Client: The target is a 4'-phosphopantetheinyl transferase domain-containing protein from Prevotellaceae: MIYLNDHLDQLDVEHALSLLSEQRRQQALAFKHDLGRRTCVAAYLLLCEGLQREFGIMEPPVFSYGEHGKPFIVGHPDICFNMSHCREAAICVIDSYPVGVDIESMRGYREALVRHTMSDDELLQIGQSANPELEFVRLWTMKEAVQKRSGEGIRSDMKSVLDGAGRVDTVVSADQRYVYSVAYSDQ

The starting minibinder is: EVTLVKSEDEGNPTYEVYDPDFRFRFYGVEDEDGNPVYIMHANGDYYDGFDDDDDDDPFREIPEEDFEDFLSRLIEALEELDEALQ

Here is the predicted structure of the unmutated complex.
């Protein structure tokens, strides 16, 4: 299930800090900027909401991390989830199978990065789009979500990431401020 | 704990720096004029305030001559944050 908060400015950070594990609270308090603290807190609380609603788990989750930094819930290795956030929003996806999510702000794109990360077919797709910036962000979020689903870390061949990637769902926000993609596992 | 991973794609280096809460990727590429640069992507705009008002751009360009210093400062900032959390 997908949990989204795109009203980060409405978060009562002081109250929210009281809902975190001790470790997560210290992480949030170490941020120098309100935006970083706010997104750190928001993403964690979306996971807390999902754990409560789907599993009845009330204890704030404690993370362990895979070899390449993907978090797992201590004591619940069968609960698959992934989190992401951008300036505008935080998102958490919870599933029965490995899942990845990436959310990105709509910004101008860097041509050098597009050439480096997109295949020839994808470059054509971007160039033929009525909104090339949106098409880049869509493809970028899809690639990031697929990589995050695996938990295998950075890949040297970004151009082929979507080959055989399976189900990837993409959503553009109604106000076009952000895009997110979710990479599911079949089964 | 801060982890640095390097890989290459067609001779172009790619770096990933992460700890439990942050991930930064740097793609070694050439700009329009053929100058070597690194494009930084921060997952979710998490990088802590060692950067100025332009941190609302998820894809930041770093000249190659500045990259080693930038990377060192980033790793140091993340290690300080990690120590503060202990």
């Amino acid at each position: 299930m997908i949990y989204l908060n795109d009203h980060l400015d409405q978060l009562d950070v002081e109250h929210a800090l009281s809902l975190l594990s001790e470790q997560r609270r210290q992480q949030a308090l170490a941020f120098k900027h309100d935006l970083g603290r706010r997104t750190c807190v928001a993403a964690y609380l979306l996971l807390c909401e999902g754990l409560q609603r789907e599993f009845g788990i009330m204890e704030p989750p404690v993370f362990s991390y895979g070899e390449h930094g993907k978090p797992f819930i201590v004591g619940h290795p069968d609960i698959c989830f992934n989190m992401s956030h951008c300036r505008e929003a935080a998102i958490c996806v919870i599933d029965s199978y490995p899942v990845g999510v990436d959310i990105e702000s709509m910004r101008g794109y860097r041509e050098a990065l597009v050439r480096h990360t997109m295949s020839d077919d994808e470059l054509l797709q971007i160039g033929q789009s009525a909104n090339p910036e949106l098409e880049f962000v869509r493809l970028w979020t899809m690639k990031e979500a697929v990589q995050k689903r695996s938990g295998e870390g950075i890949r040297s061949d970004m151009k082929s990431v979507l080959d055989g990637a399976g189900r990837v769902d993409t959503v553009v926000s109604a106000d076009q401020r952000y895009v997110y993609s979710v990479a599911y596992s079949d089964q | 704990e801060v982890t640095l991973v390097k890989s290459e794609d067609e001779g172009n280096p790619t770096y990933e720096v992460y700890d439990p809460d942050f991930r930064f990727r740097f793609y070694g590429v050439e700009d329009e004029d053929g100058n070597p640069v690194y494009i930084m992507h921060a997952n979710g705009d998490y990088y802590d305030g060692f950067d100025d008002d332009d941190d609302d751009d998820p894809f930041r360009e770093i000249p190659e001559e500045d990259f080693e210093d930038f990377l060192s400062r980033l790793i140091e900032a993340l290690e300080e944050l990690d120590e503060a959390l202990q």

Where does it sit?

Consultant: Its strands cover the target's Leu113, Trp140 and Ile154, near Glu144, while its second helix meets the target's Gln26 to Ala30. All structures and effects on binding here are computed, not measured.

Client: What about valine in place of binder Tyr27, aspartate in place of Glu61 and phenylalanine in place of Leu85?

Consultant: This mutant is predicted to diminish binding. It yields no reliable complex. Tyr27, in the third strand, originally covers target Leu113, His116 and Trp140, which valine may be too short to do, but the replacements cannot be judged separately.

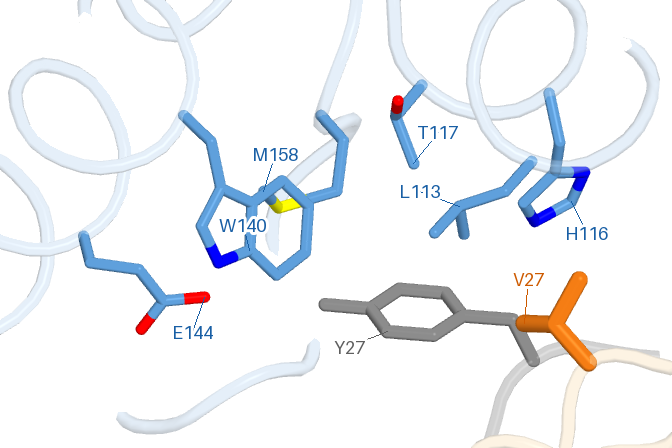
Valine in place of binder Tyr27 near target Leu113, His116 and Trp140, with old side chains gray, new ones orange and target residues blue. Dashes in these pictures mark polar contacts in a single prediction; a bond that most other predictions lack is treated as absent in the text.

Client: Glutamine in place of binder Leu85, in the second helix?

Consultant: The predicted effect is neutral. Leucine rests against target Gln26, Gln27 and Ala30, whereas glutamine only grazes the first two, so that packing seems dispensable.

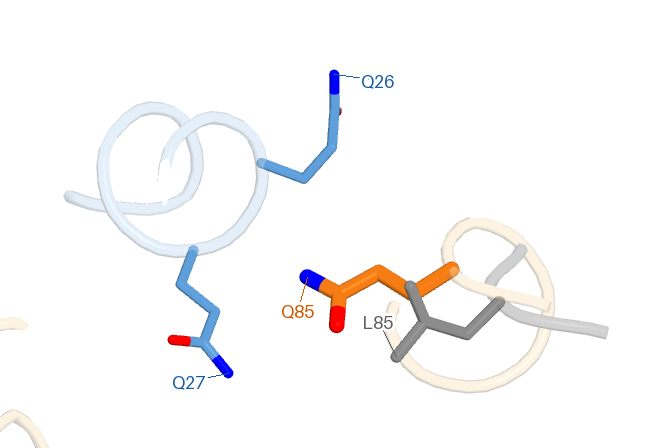
Glutamine in place of binder Leu85, beside target Gln26 and Gln27.

Client: Tryptophan in place of binder Arg25, in the third strand?

Consultant: That is predicted to be deleterious. Arginine forms a salt bridge with target Glu144 and lies against Ile154. A bulky, uncharged ring cannot keep that bridge, which may be why no convincing pose emerges.

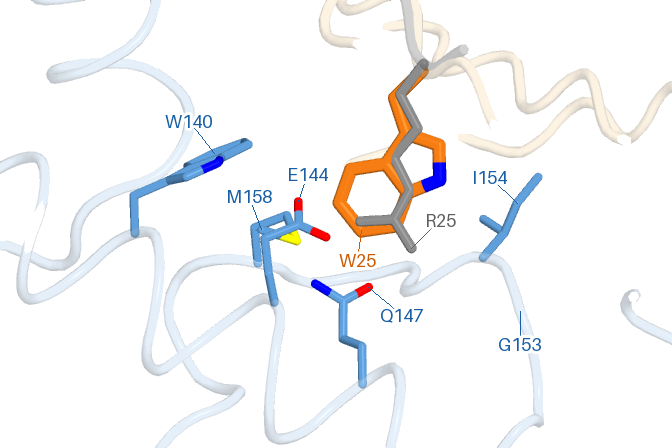
Tryptophan in place of binder Arg25, near target Glu144 and Ile154.

Client: Phenylalanine in place of binder Tyr46, in the first helix?

Consultant: Predicted binding is essentially unchanged. Tyrosine only brushes target Phe31 and His85, and phenylalanine makes no lasting contact, suggesting the hydroxyl contributes little.

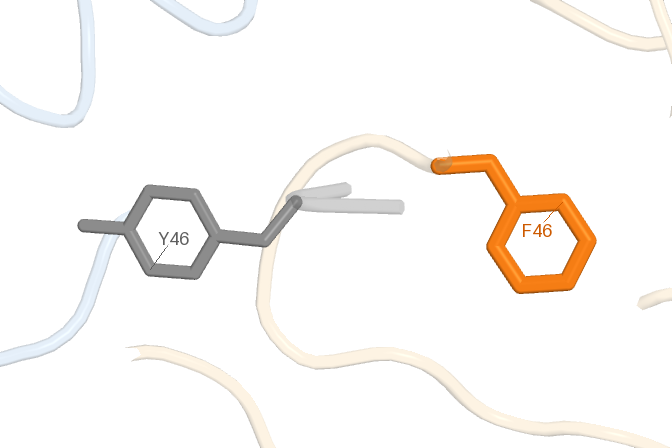
Phenylalanine in place of binder Tyr46.

Client: Arginine in place of binder Tyr15, in the second strand?

Consultant: It is predicted to be neutral. A glancing contact with target Ile154 disappears, so there is apparently little to lose. The starting design remains the running best.

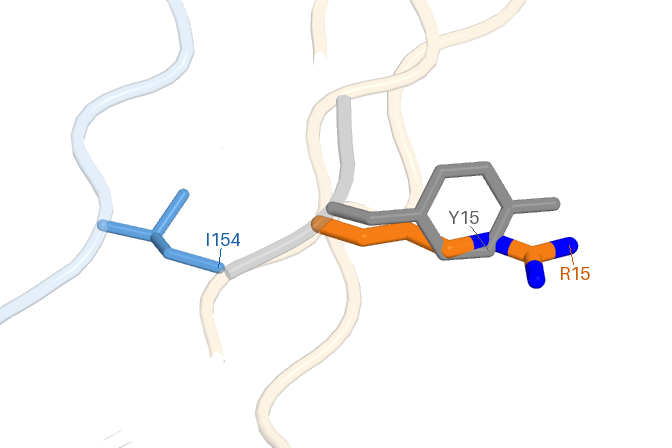
Arginine in place of binder Tyr15, near target Ile154.

Client: Glutamate in place of binder Pro20, leucine in place of Phe59 and lysine in place of Glu61?

Consultant: Together they are predicted to diminish binding. No dependable pose results. Phe59, in the fifth strand, normally nestles against target Leu113, Phe136 and Trp140. Leucine might underfill that space, and lysine might repel target Arg110, but no single cause is isolated.

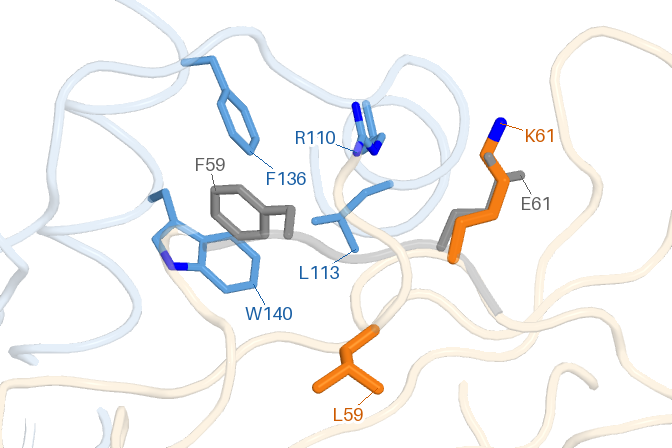
Leucine in place of binder Phe59 and lysine in place of Glu61, near target Arg110, Leu113, Phe136 and Trp140.

Client: Glutamine in place of binder Glu10 and alanine in place of Pro20, both in loops?

Consultant: The pair is predicted to boost binding, and joins the running best. Glu10 hardly reaches target Lys159; glutamine lies against it and hydrogen-bonds to the target's His116 backbone. Alanine keeps proline's contact with target Tyr65. Binder Asp9 also gains a hydrogen bond to the target's Met158 backbone. Either replacement could be responsible.

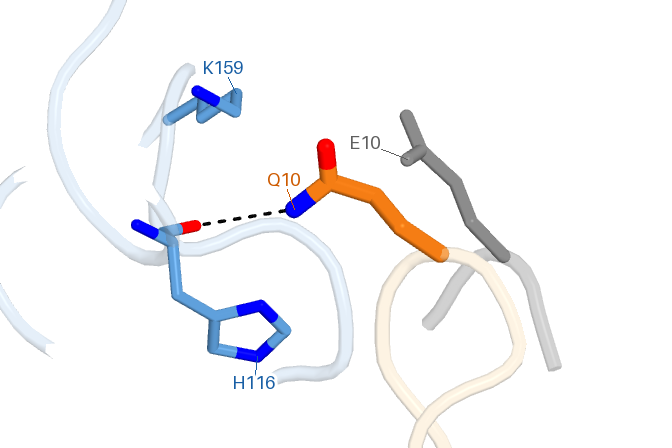
Glutamine in place of binder Glu10, beside target His116 and Lys159.

Client: Glutamate in place of binder Asp21, in a loop?

Consultant: This is predicted to be beneficial, and is carried forward. In the running best, aspartate hydrogen-bonds to target Gln27. Glutamate still touches Gln27 but forms a salt bridge with target Arg24, probably helped by its longer reach.

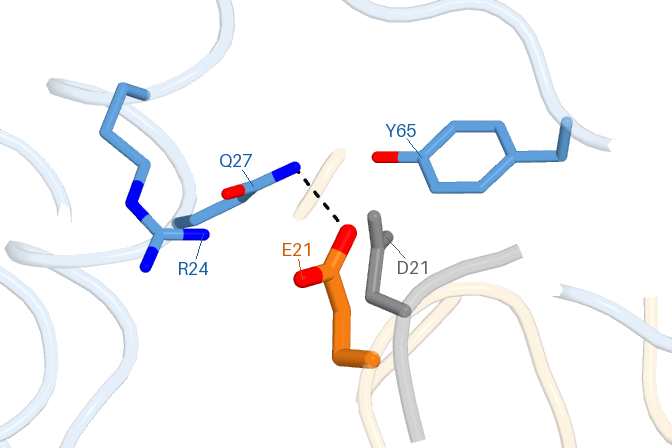
Glutamate in place of binder Asp21, near target Arg24, Gln27 and Tyr65.

Client: Tyrosine in place of binder Phe22, in the third strand?

Consultant: The replacement is predicted to diminish binding. Both rings lie against target Phe31, so the local contacts don't explain it. Elsewhere, binder Asp9 trades its hydrogen bond with the target's Met158 backbone for one with His116.

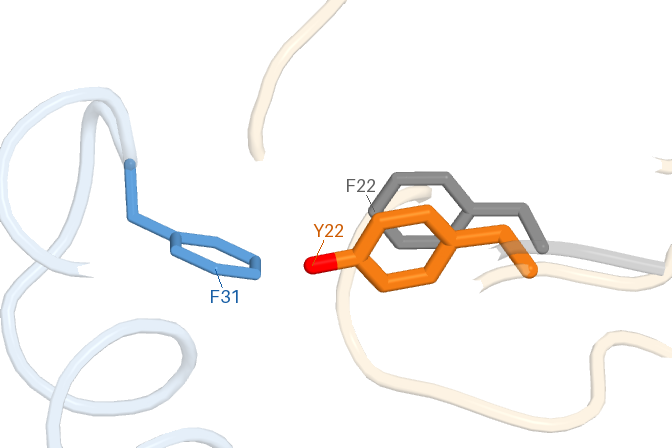
Tyrosine in place of binder Phe22, beside target Phe31.

Client: Glycine in place of binder Ala20, lysine in place of Arg25 and asparagine in place of Tyr27?

Consultant: This mutant is predicted to be strongly deleterious. Lysine keeps arginine's contacts with target Glu144, Gln147 and Ile154, but glycine loosens the contact with target Tyr65, and asparagine abandons Leu113 and Trp140 for His116. Uncovering that hydrophobic patch is a plausible cause, though not an isolated one.

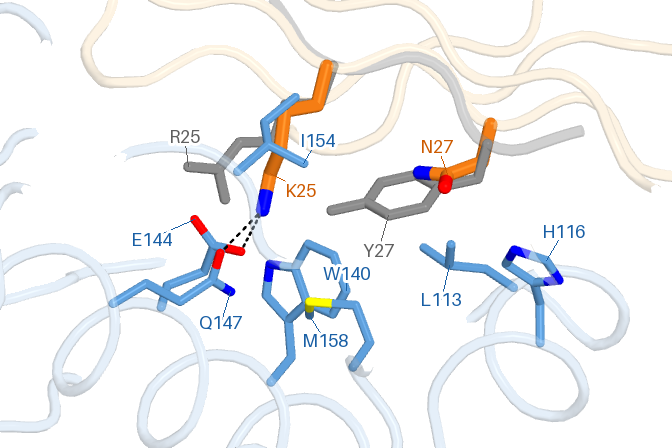
Lysine in place of binder Arg25 and asparagine in place of Tyr27, near target Leu113, Trp140 and Glu144.

Client: Glutamate in place of binder Asp9, in the first strand?

Consultant: A deleterious effect is predicted. Aspartate sits against target His116 and Ser156 and bonds to the Met158 backbone. Glutamate bonds to Ser156 instead and brings its negative charge near target Asp157, while binder Gln10 loses its contacts. The longer side chain seems to fit poorly.

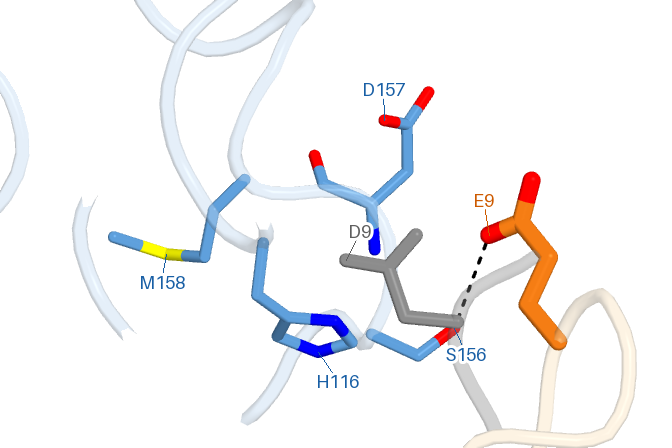
Glutamate in place of binder Asp9, near target His116, Ser156, Asp157 and Met158.

Client: Tryptophan in place of binder Pro58, in a loop?

Consultant: It is predicted to diminish binding. Proline rests on target Arg107, whereas tryptophan reaches His85 and Cys86. Neighbouring binder Phe59 loses target Phe136, so the large ring may disturb the packing next door.

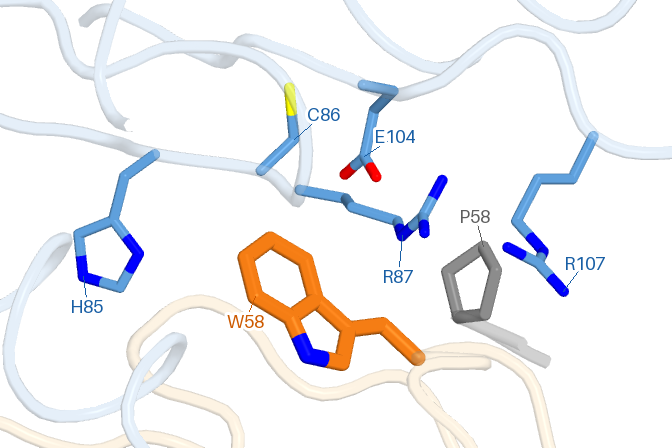
Tryptophan in place of binder Pro58, near target His85, Cys86 and Arg107.

Client: Phenylalanine in place of binder Leu81, in the second helix?

Consultant: That is predicted to boost binding, and it enters the running best. Leucine scarcely meets target Ala30, while phenylalanine settles against both Ala30 and Phe31, apparently filling a hydrophobic gap.

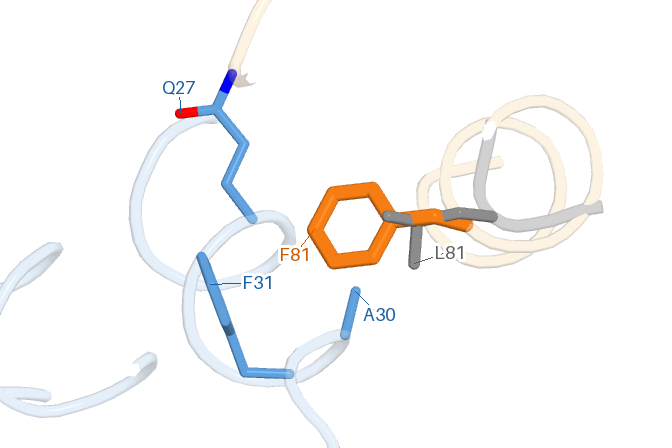
Phenylalanine in place of binder Leu81, beside target Ala30 and Phe31.

Client: Serine in place of binder Asp9?

Consultant: This is predicted to be deleterious. Serine hydrogen-bonds to target His116 and the Ser156 backbone but, like glutamate, loses the bond to Met158. That suggests the spot needs aspartate's particular length and charge.

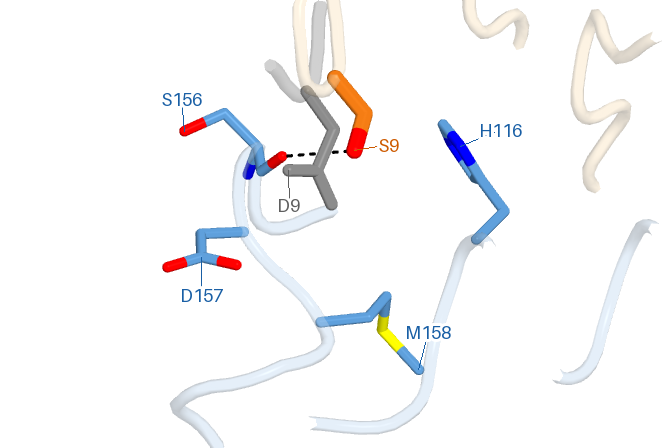
Serine in place of binder Asp9, near target His116, Ser156 and Met158.

Client: Arginine in place of binder Ala20, isoleucine in place of Gly49 and glutamate in place of Asp52?

Consultant: The combination is predicted to be beneficial, and is kept. Arginine retains the contact with target Tyr65. Ile49, in the first helix, and Glu52, in a loop, graze target Lys32 and His33 respectively, where their predecessors make no stable contact. Binder Glu21 gains hydrogen bonds to target Gln27 and Tyr65. The credit cannot be divided.

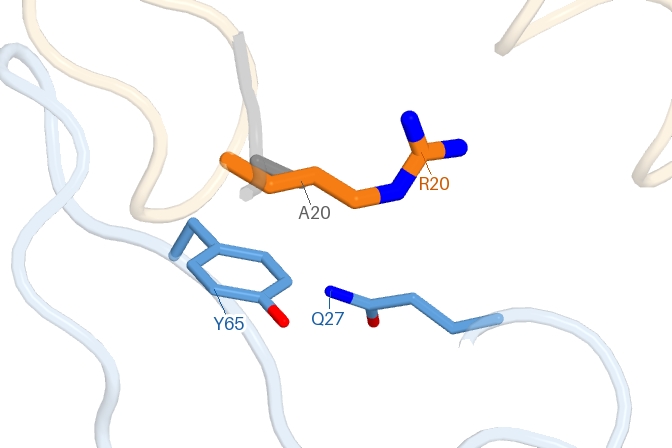
Arginine in place of binder Ala20, near target Gln27 and Tyr65.

Client: Which design is best overall?

Consultant: That one, which carries Gln10, Arg20, Glu21, Ile49, Glu52 and Phe81. It is predicted to bind far better than the start, with a confidently modelled interface: EVTLVKSEDQGNPTYEVYDREFRFRFYGVEDEDGNPVYIMHANGDYYDIFDEDDDDDPFREIPEEDFEDFLSRLIEALEEFDEALQ

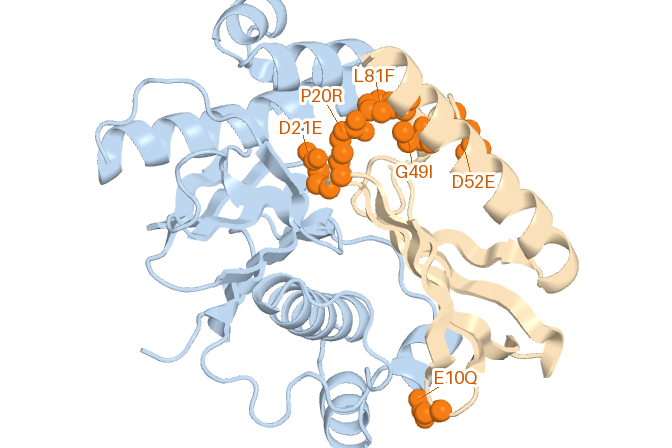
The final complex, with the target pale blue, the binder pale orange and side chains that differ from the start as orange spheres.

Client: What does this target want from a binder?

Consultant: The predictions favor aromatic side chains on its hydrophobic patches: binder Phe22 and Phe81 against target Phe31, and probably binder Tyr27 and Phe59 against target Leu113 and Trp140, though those two change only in combinations. They favor matched charges, with binder Arg25 facing target Glu144 and binder Glu21 reaching target Arg24, and aspartate at binder position 9 for the target's Met158 backbone. Binder positions 15, 46 and 85 appear more tolerant. They argue against tryptophan at 25 or 58, tyrosine at 22, glutamate or serine at 9 and, less certainly, smaller side chains at 27 or 59.